The target is galactose oxidase from Rotaria, possibly a single domain of the protein.

Target sequence: MTRTRAAHTAILLSSGKVLVTGGETYPNVWASCEIYDPSTGKWNNVTSMTEERSSHTTTLLKSGKVLATGGYGNTRSWDSSEIYDPSTGKWNPSARLSKARVYHTATLLNSGKVLVIGGE

Starting minibinder sequence: MRSSSLEILDKEVSSDGETLSIRFLDYNTGLITDLYWDPGILEMDAEDGSISKPDPVIKKIVDIYDAADDVEEFLDNFERAFQ

Here is the predicted structure of the unmutated complex.
Amino acid sequence: MTRTRAAHTAILLSSGKVLVTGGETYPNVWASCEIYDPSTGKWNNVTSMTEERSSHTTTLLKSGKVLATGGYGNTRSWDSSEIYDPSTGKWNPSARLSKARVYHTATLLNSGKVLVIGGE
Amino acid sequence: MRSSSLEILDKEVSSDGETLSIRFLDYNTGLITDLYWDPGILEMDAEDGSISKPDPVIKKIVDIYDAADDVEEFLDNFERAFQ
């Protein structure tokens, strides 16, 4: 990674590249994202998330897109979600949670639906 | 409801029929648990945050959720399974 991050997410994309999202370097929470390409050994910056997020989850969906959900930012915790489309390199808003969640888990189910458990 | 698995304490379907909340007492854990259906997402909380342990009641709920296409189908199957 080109940026020191804690409580970020790292997720293996269908391309074999690794997407790293958000996290924090106290006192800052990041919206920025990087992609690691194992074929070159290099990191590249990609489009930032709409919100800065730490202690959030990312889930690889059946479509190959990535759902980022919840977490906390610099001023508040989030009930928002957003989806990264690897084919466009962009984040788009998605459904909201019933409440803001931090330190939750997220699991892709066989149907392609997502199970979110717990958090604060 | 008088099953060996859970007791429904409260439920609410939104006016547009697209979201559902259920509060129940889980007889396997002894905890009050909240369930929220949102489009594409199921959320669950136990009152002390301890859903991470294996729980056959939660597993059954998740299986019903994973099979259901909408709130109405989920709720019908949920109520049938735990009546």

All structures and binding effects described here are computed, not measured.

## Mutant 1: L42V and V62A

Each mutant is made from the best binder so far, called the reference, which is initially the starting design. L42, in binder strand 4, forms backbone hydrogen bonds with target V114 and V116 and packs against target L115. V62, in binder helix 1, touches target L109 and L115.

Together, L42V and V62A are predicted to weaken binding greatly, and no reliable bound structure emerges. Both shorten side chains that meet target L115, so they may leave this hydrophobic patch poorly covered. Their separate effects are unknown.

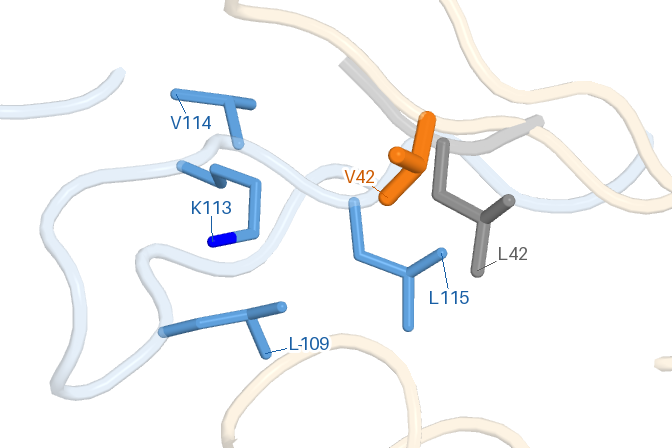
Close-up of L42V with target L109, K113, V114 and L115, showing the old side chain in gray, the new one in orange and target residues in blue. Throughout, dashed lines are the polar contacts of just the one model drawn; only those that persist from model to model count as bonds in the text.

## Mutant 2: L42I

L42I replaces the leucine lying against target L115 with its isomer. This mutant is predicted to bind more weakly. I42 retains the backbone hydrogen bonds and the contact with L115, so the contacts do not explain the loss. Branching closer to the backbone may give a poorer fit.

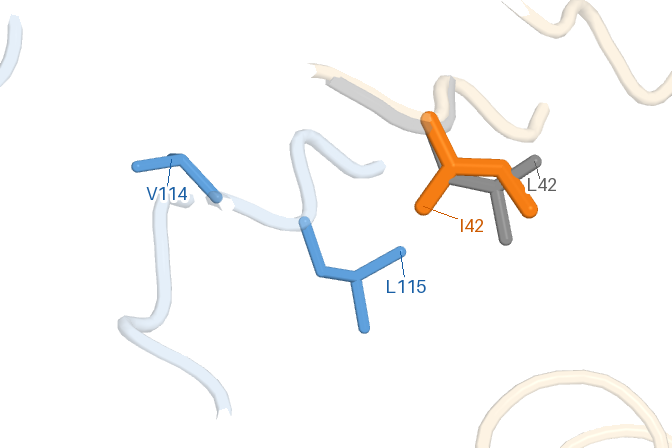
Close-up of L42I with target V114 and L115.

## Mutant 3: D45S

D45, in binder strand 4, forms salt bridges with target K99 and R101. Changing it to serine is predicted to weaken binding. S45 touches target G118, but the salt bridges are gone, and binder I41 loses contact with target L97. A neutral hydroxyl is probably a poor substitute for a carboxylate beside these positive charges.

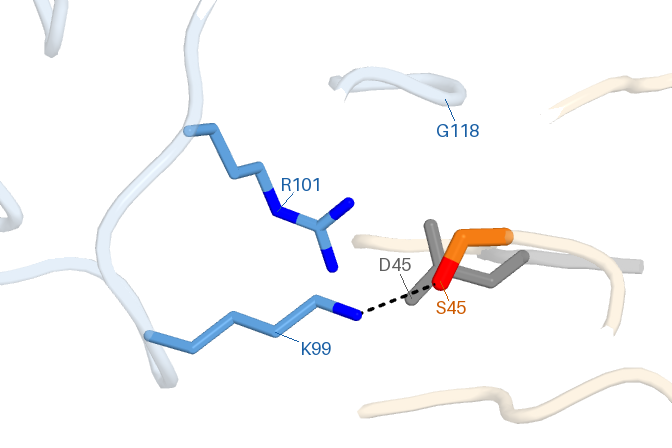
Close-up of D45S with target K99, R101 and G118.

## Mutant 4: E43P and V62I

E43, in binder strand 4, packs against target L97, S98, R101 and V116, hydrogen-bonds to the backbone and side chain of S98, and forms a salt bridge with R101. It is mutated together with V62, which rests on target L109 and L115.

The pair is predicted to be highly damaging, and the binder cannot be placed with confidence. Proline lacks the carboxylate and suits a strand poorly, making E43P a plausible cause, but a contribution from V62I cannot be excluded.

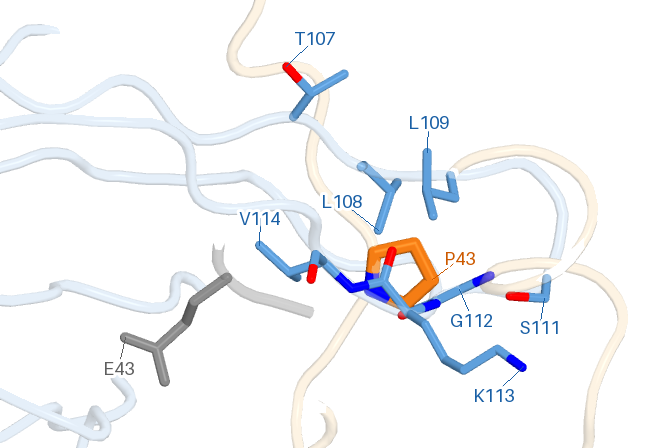
Close-up of E43P, overlaid on the reference pose, with target residues including T107, L109, K113 and V114.

## Mutant 5: E43Y

E43Y puts an aromatic ring in place of the glutamate that engages target S98 and R101. Predicted binding is much weaker, with no dependable arrangement of the complex. Tyrosine is normally a good strand residue, so the likelier problems are its bulk and its lack of a charge to pair with R101.

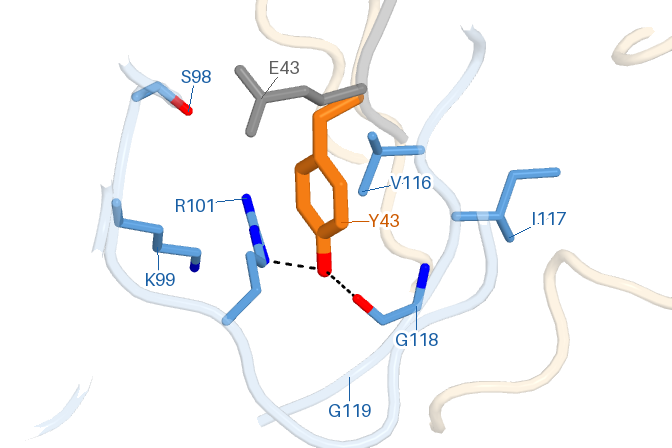
Close-up of E43Y with target residues including S98, K99, R101 and V116.

## Mutant 6: I41P

I41, in binder strand 4, packs against target L97 and V116. Proline here is predicted to weaken binding severely, leaving the binding mode unresolved. It has no backbone NH and restricts the chain's angles, so it probably distorts the strand next to the hydrogen bonds made by binder G40 and L42.

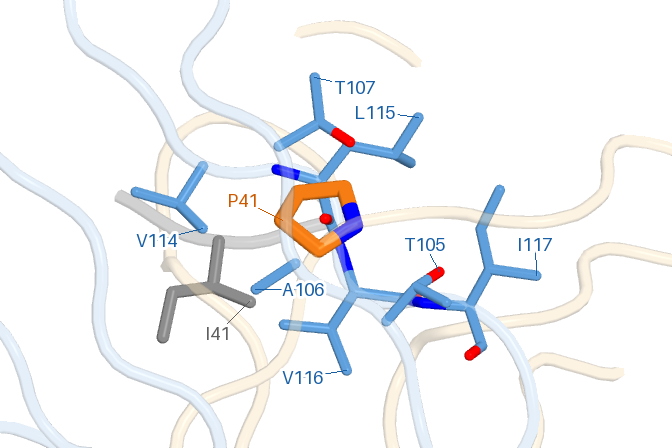
Close-up of I41P, overlaid on the reference pose, with target residues including T107, V114, L115 and V116.

## Mutant 7: L42F

L42F enlarges the binder side chain that contacts target L115. The mutant is predicted to bind far more weakly and yields no trustworthy complex. The ring may be too large for the space between strand and target. Taken with L42I, this suggests that position 42 needs the shape of leucine as well as its hydrophobicity.

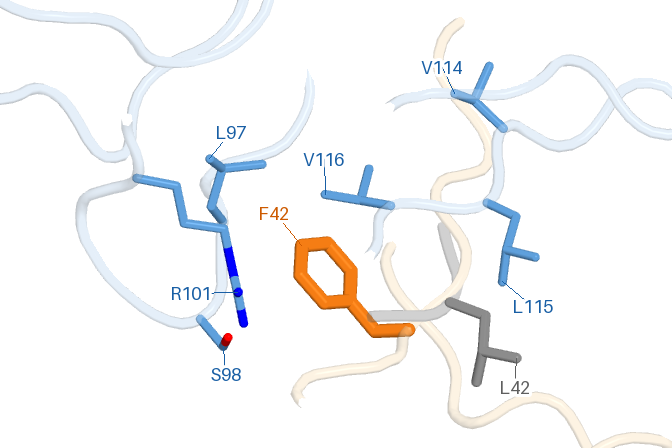
Close-up of L42F with target residues including V114, L115 and V116.

## Mutant 8: V62R and A67R

Both mutations add arginine to binder helix 1, where V62 packs against target L109 and L115 and A67 only grazes target K113. The combination is predicted to weaken binding.

R62 still reaches both leucines, while R67 makes no lasting contact with the target. Binder M44 gains contact with target L115, and binder D66 loses its backbone hydrogen bond to target K113. Positive charge may be unwelcome near the leucines or the lysine, though neither mutation is tested alone.

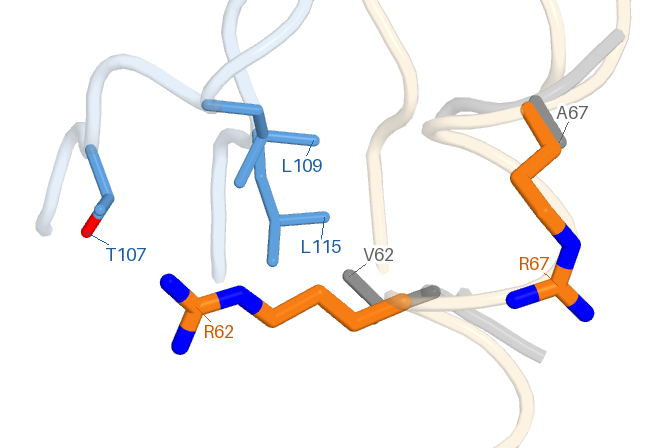
Close-up of V62R and A67R with target T107, L109 and L115.

## Mutant 9: Y36G and G40N

Y36, in binder strand 3, packs against target S98. G40, in the loop before strand 4, forms a backbone hydrogen bond with target V114. Mutating both is predicted to be very damaging, and no convincing bound pose is found. Glycine at 36 removes the ring and may loosen the binder's sheet, but this mutant alone cannot distinguish that from an effect of G40N.

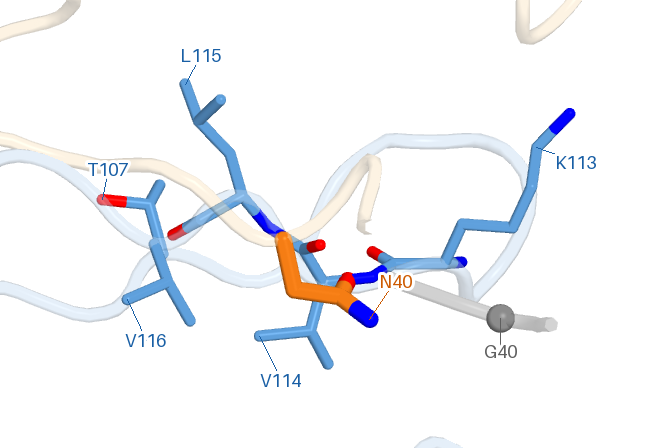
Close-up of G40N, overlaid on the reference pose, with target residues including K113, V114, L115 and V116.

## Mutant 10: G40N

Here the glycine bonded to target V114 becomes asparagine, while binder Y36 is retained. G40N is predicted to strengthen binding greatly, and this mutant becomes the reference.

N40 keeps the backbone hydrogen bond and adds no contact, while binder D66 loses its backbone bond to target K113, so the contacts do not account for the gain. Asparagine suits many turns and is less flexible than glycine, and it may steady the entry to strand 4. The result also implicates Y36G in the predicted loss for mutant 9.

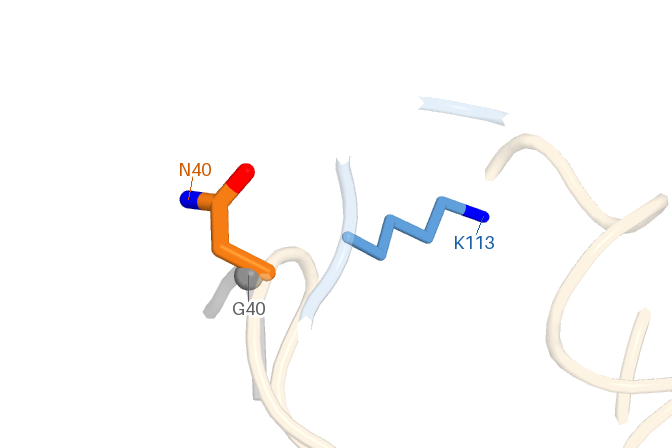
Close-up of G40N with target K113.

## Mutant 11: Y65F

Y65, in binder helix 1, packs against target L109 and K113 and has a backbone hydrogen bond with K113. Removing its hydroxyl through Y65F is predicted to weaken binding. F65 preserves all these contacts, leaving the cause unclear. The hydroxyl may suit a partly exposed site or help support the binder's own fold.

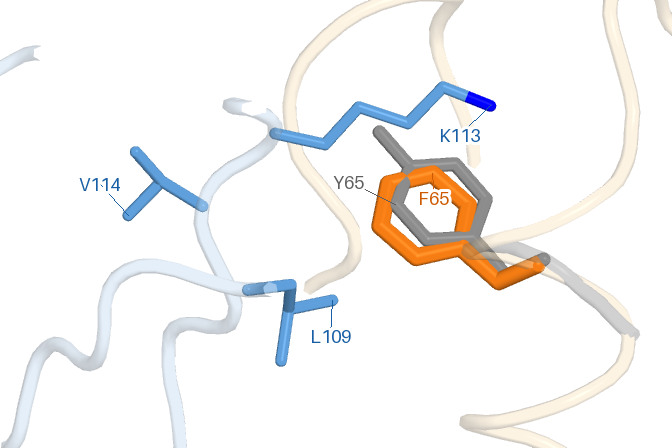
Close-up of Y65F with target L109, K113 and V114.

## Mutant 12: E43D

E43D keeps the charge but shortens the side chain that meets target L97, S98, R101 and V116. The mutant is predicted to bind much more weakly.

D43 retains the hydrogen bonds to S98 and the salt bridge with R101 but no longer packs against S98, and binder I41 gains contact with target A95. These changes are small for so large an effect. The shorter side chain may reach its partners only with strain, and aspartate is less suited to strands. Together with E43Y, this suggests that both length and charge matter.

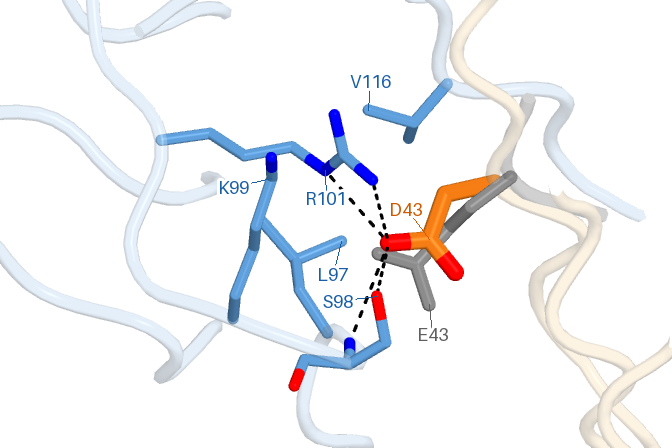
Close-up of E43D with target L97, S98, K99, R101 and V116.

## Mutant 13: I41M

I41M replaces the branched side chain on target L97 and V116 with a longer, more flexible one. It is predicted to be tolerated, with essentially no change in binding, and is not carried forward at this step. M41 keeps both contacts and also reaches target V114. Unlike proline, methionine is compatible with the strand, and its extra reach may be offset by the cost of ordering it.

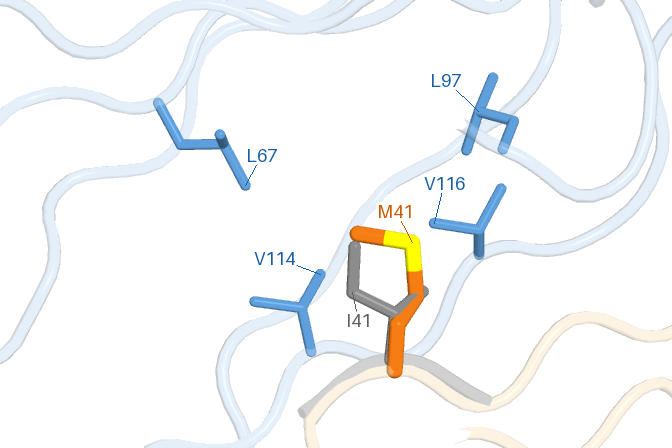
Close-up of I41M with target L67, L97, V114 and V116.

## Mutant 14: Y36F and Y65V

This mutant changes binder Y36, which touches target S98, and binder Y65, which lies against target L109 and K113. The mutations are predicted to weaken binding sharply.

F36 still touches S98, but V65 keeps only the packing against K113, losing L109 and the backbone hydrogen bond. Binder W37, D38 and P39 now contact K113, while binder E43, V62 and A68 lose contacts with target V116, L115 and K113, respectively. The smaller valine may let the interface shift, although Y36F could share responsibility.

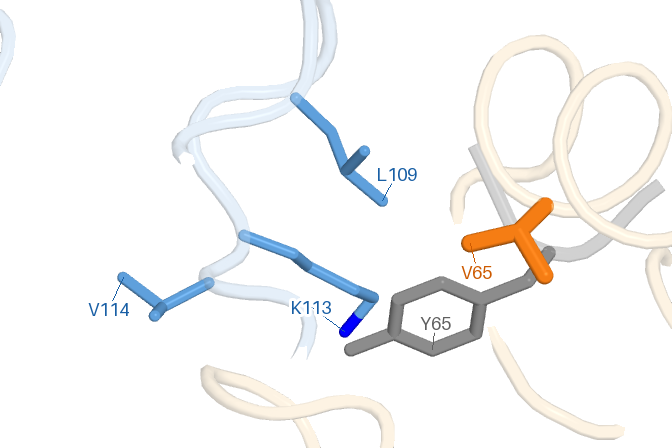
Close-up of Y65V with target L109, K113 and V114.

## Mutant 15: K53A

K53 lies in a binder loop and has no persistent contact with the target in the reference. K53A leaves predicted binding about the same and is not retained. A53 makes no steady contact either, consistent with this side chain contributing little in the current loop conformation.

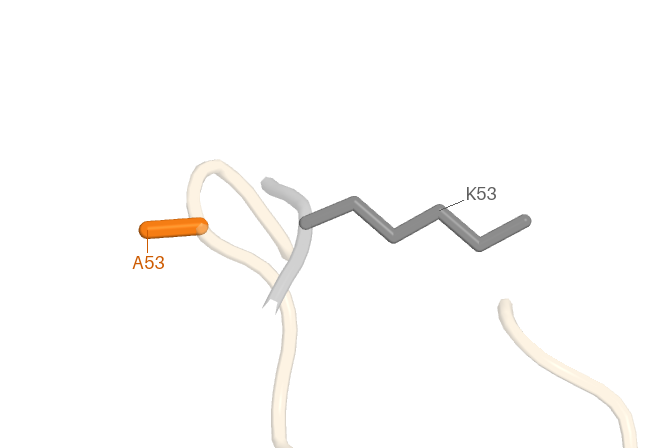
Close-up of K53A, with no target residue near enough to be drawn.

## Mutant 16: I41M and P54E

I41M, at the binder position facing target L97 and V116, is combined with a change at loop residue P54, which has no regular target contact. This mutant is predicted to bind more tightly and becomes the reference.

M41 again adds contact with target V114. E54 does not engage the target, but neighboring binder K53 now hydrogen-bonds to target T107 and packs against target L115 and I117. Because I41M alone is neutral, the gain points to P54E or to the combination. Removing proline may free the loop to bring K53 into place.

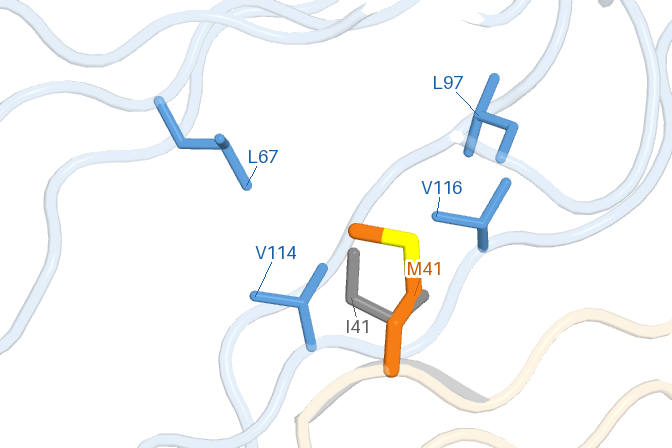
Close-up of I41M with target L67, L97, V114 and V116.

## Overall best design

Mutant 16, carrying G40N, I41M and P54E, is the best design. It is predicted to bind much more tightly than the starting design, and its interface is modelled with confidence.

Final sequence: MRSSSLEILDKEVSSDGETLSIRFLDYNTGLITDLYWDPNMLEMDAEDGSISKEDPVIKKIVDIYDAADDVEEFLDNFERAFQ

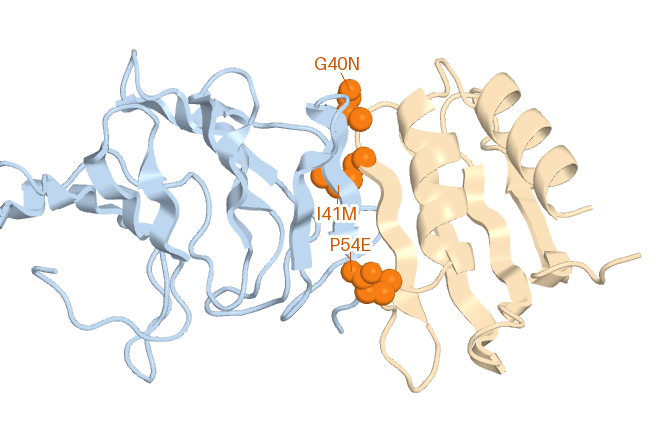
The final complex, with the target in pale blue, the binder in pale orange and side chains that differ from the start as orange spheres.

## What the target wants from a binder

The predictions favor a binder strand that pairs with the target backbone at V114, V116 and G118, using binder positions 40, 42 and 44. Asparagine is preferred to glycine at 40, isoleucine or methionine can cover target L97 and V116 from 41, and leucine at 42 fits target L115 best. Glutamate at 43 serves target S98 and R101, and aspartate at 45 complements target K99 and R101.

Around this strand, the favored design keeps Y36 against target S98, with V62 and Y65 covering target L109, L115 and K113. Binder I51 on target I117, D66 at target S111 and A68 at target K113 complete the interface, though they are not mutated here. With glutamate at 54 and methionine at 41, binder K53 also reaches target T107, L115 and I117.

The predictions argue against proline in the pairing strand, reshaping L42, shortening or neutralizing E43, and removing the charge at 45. Glycine at 36 and arginines at 62 and 67 are also disfavored, on evidence from double mutants. Even conservative mutations such as L42I, E43D and Y65F are predicted to weaken binding while preserving most or all contacts.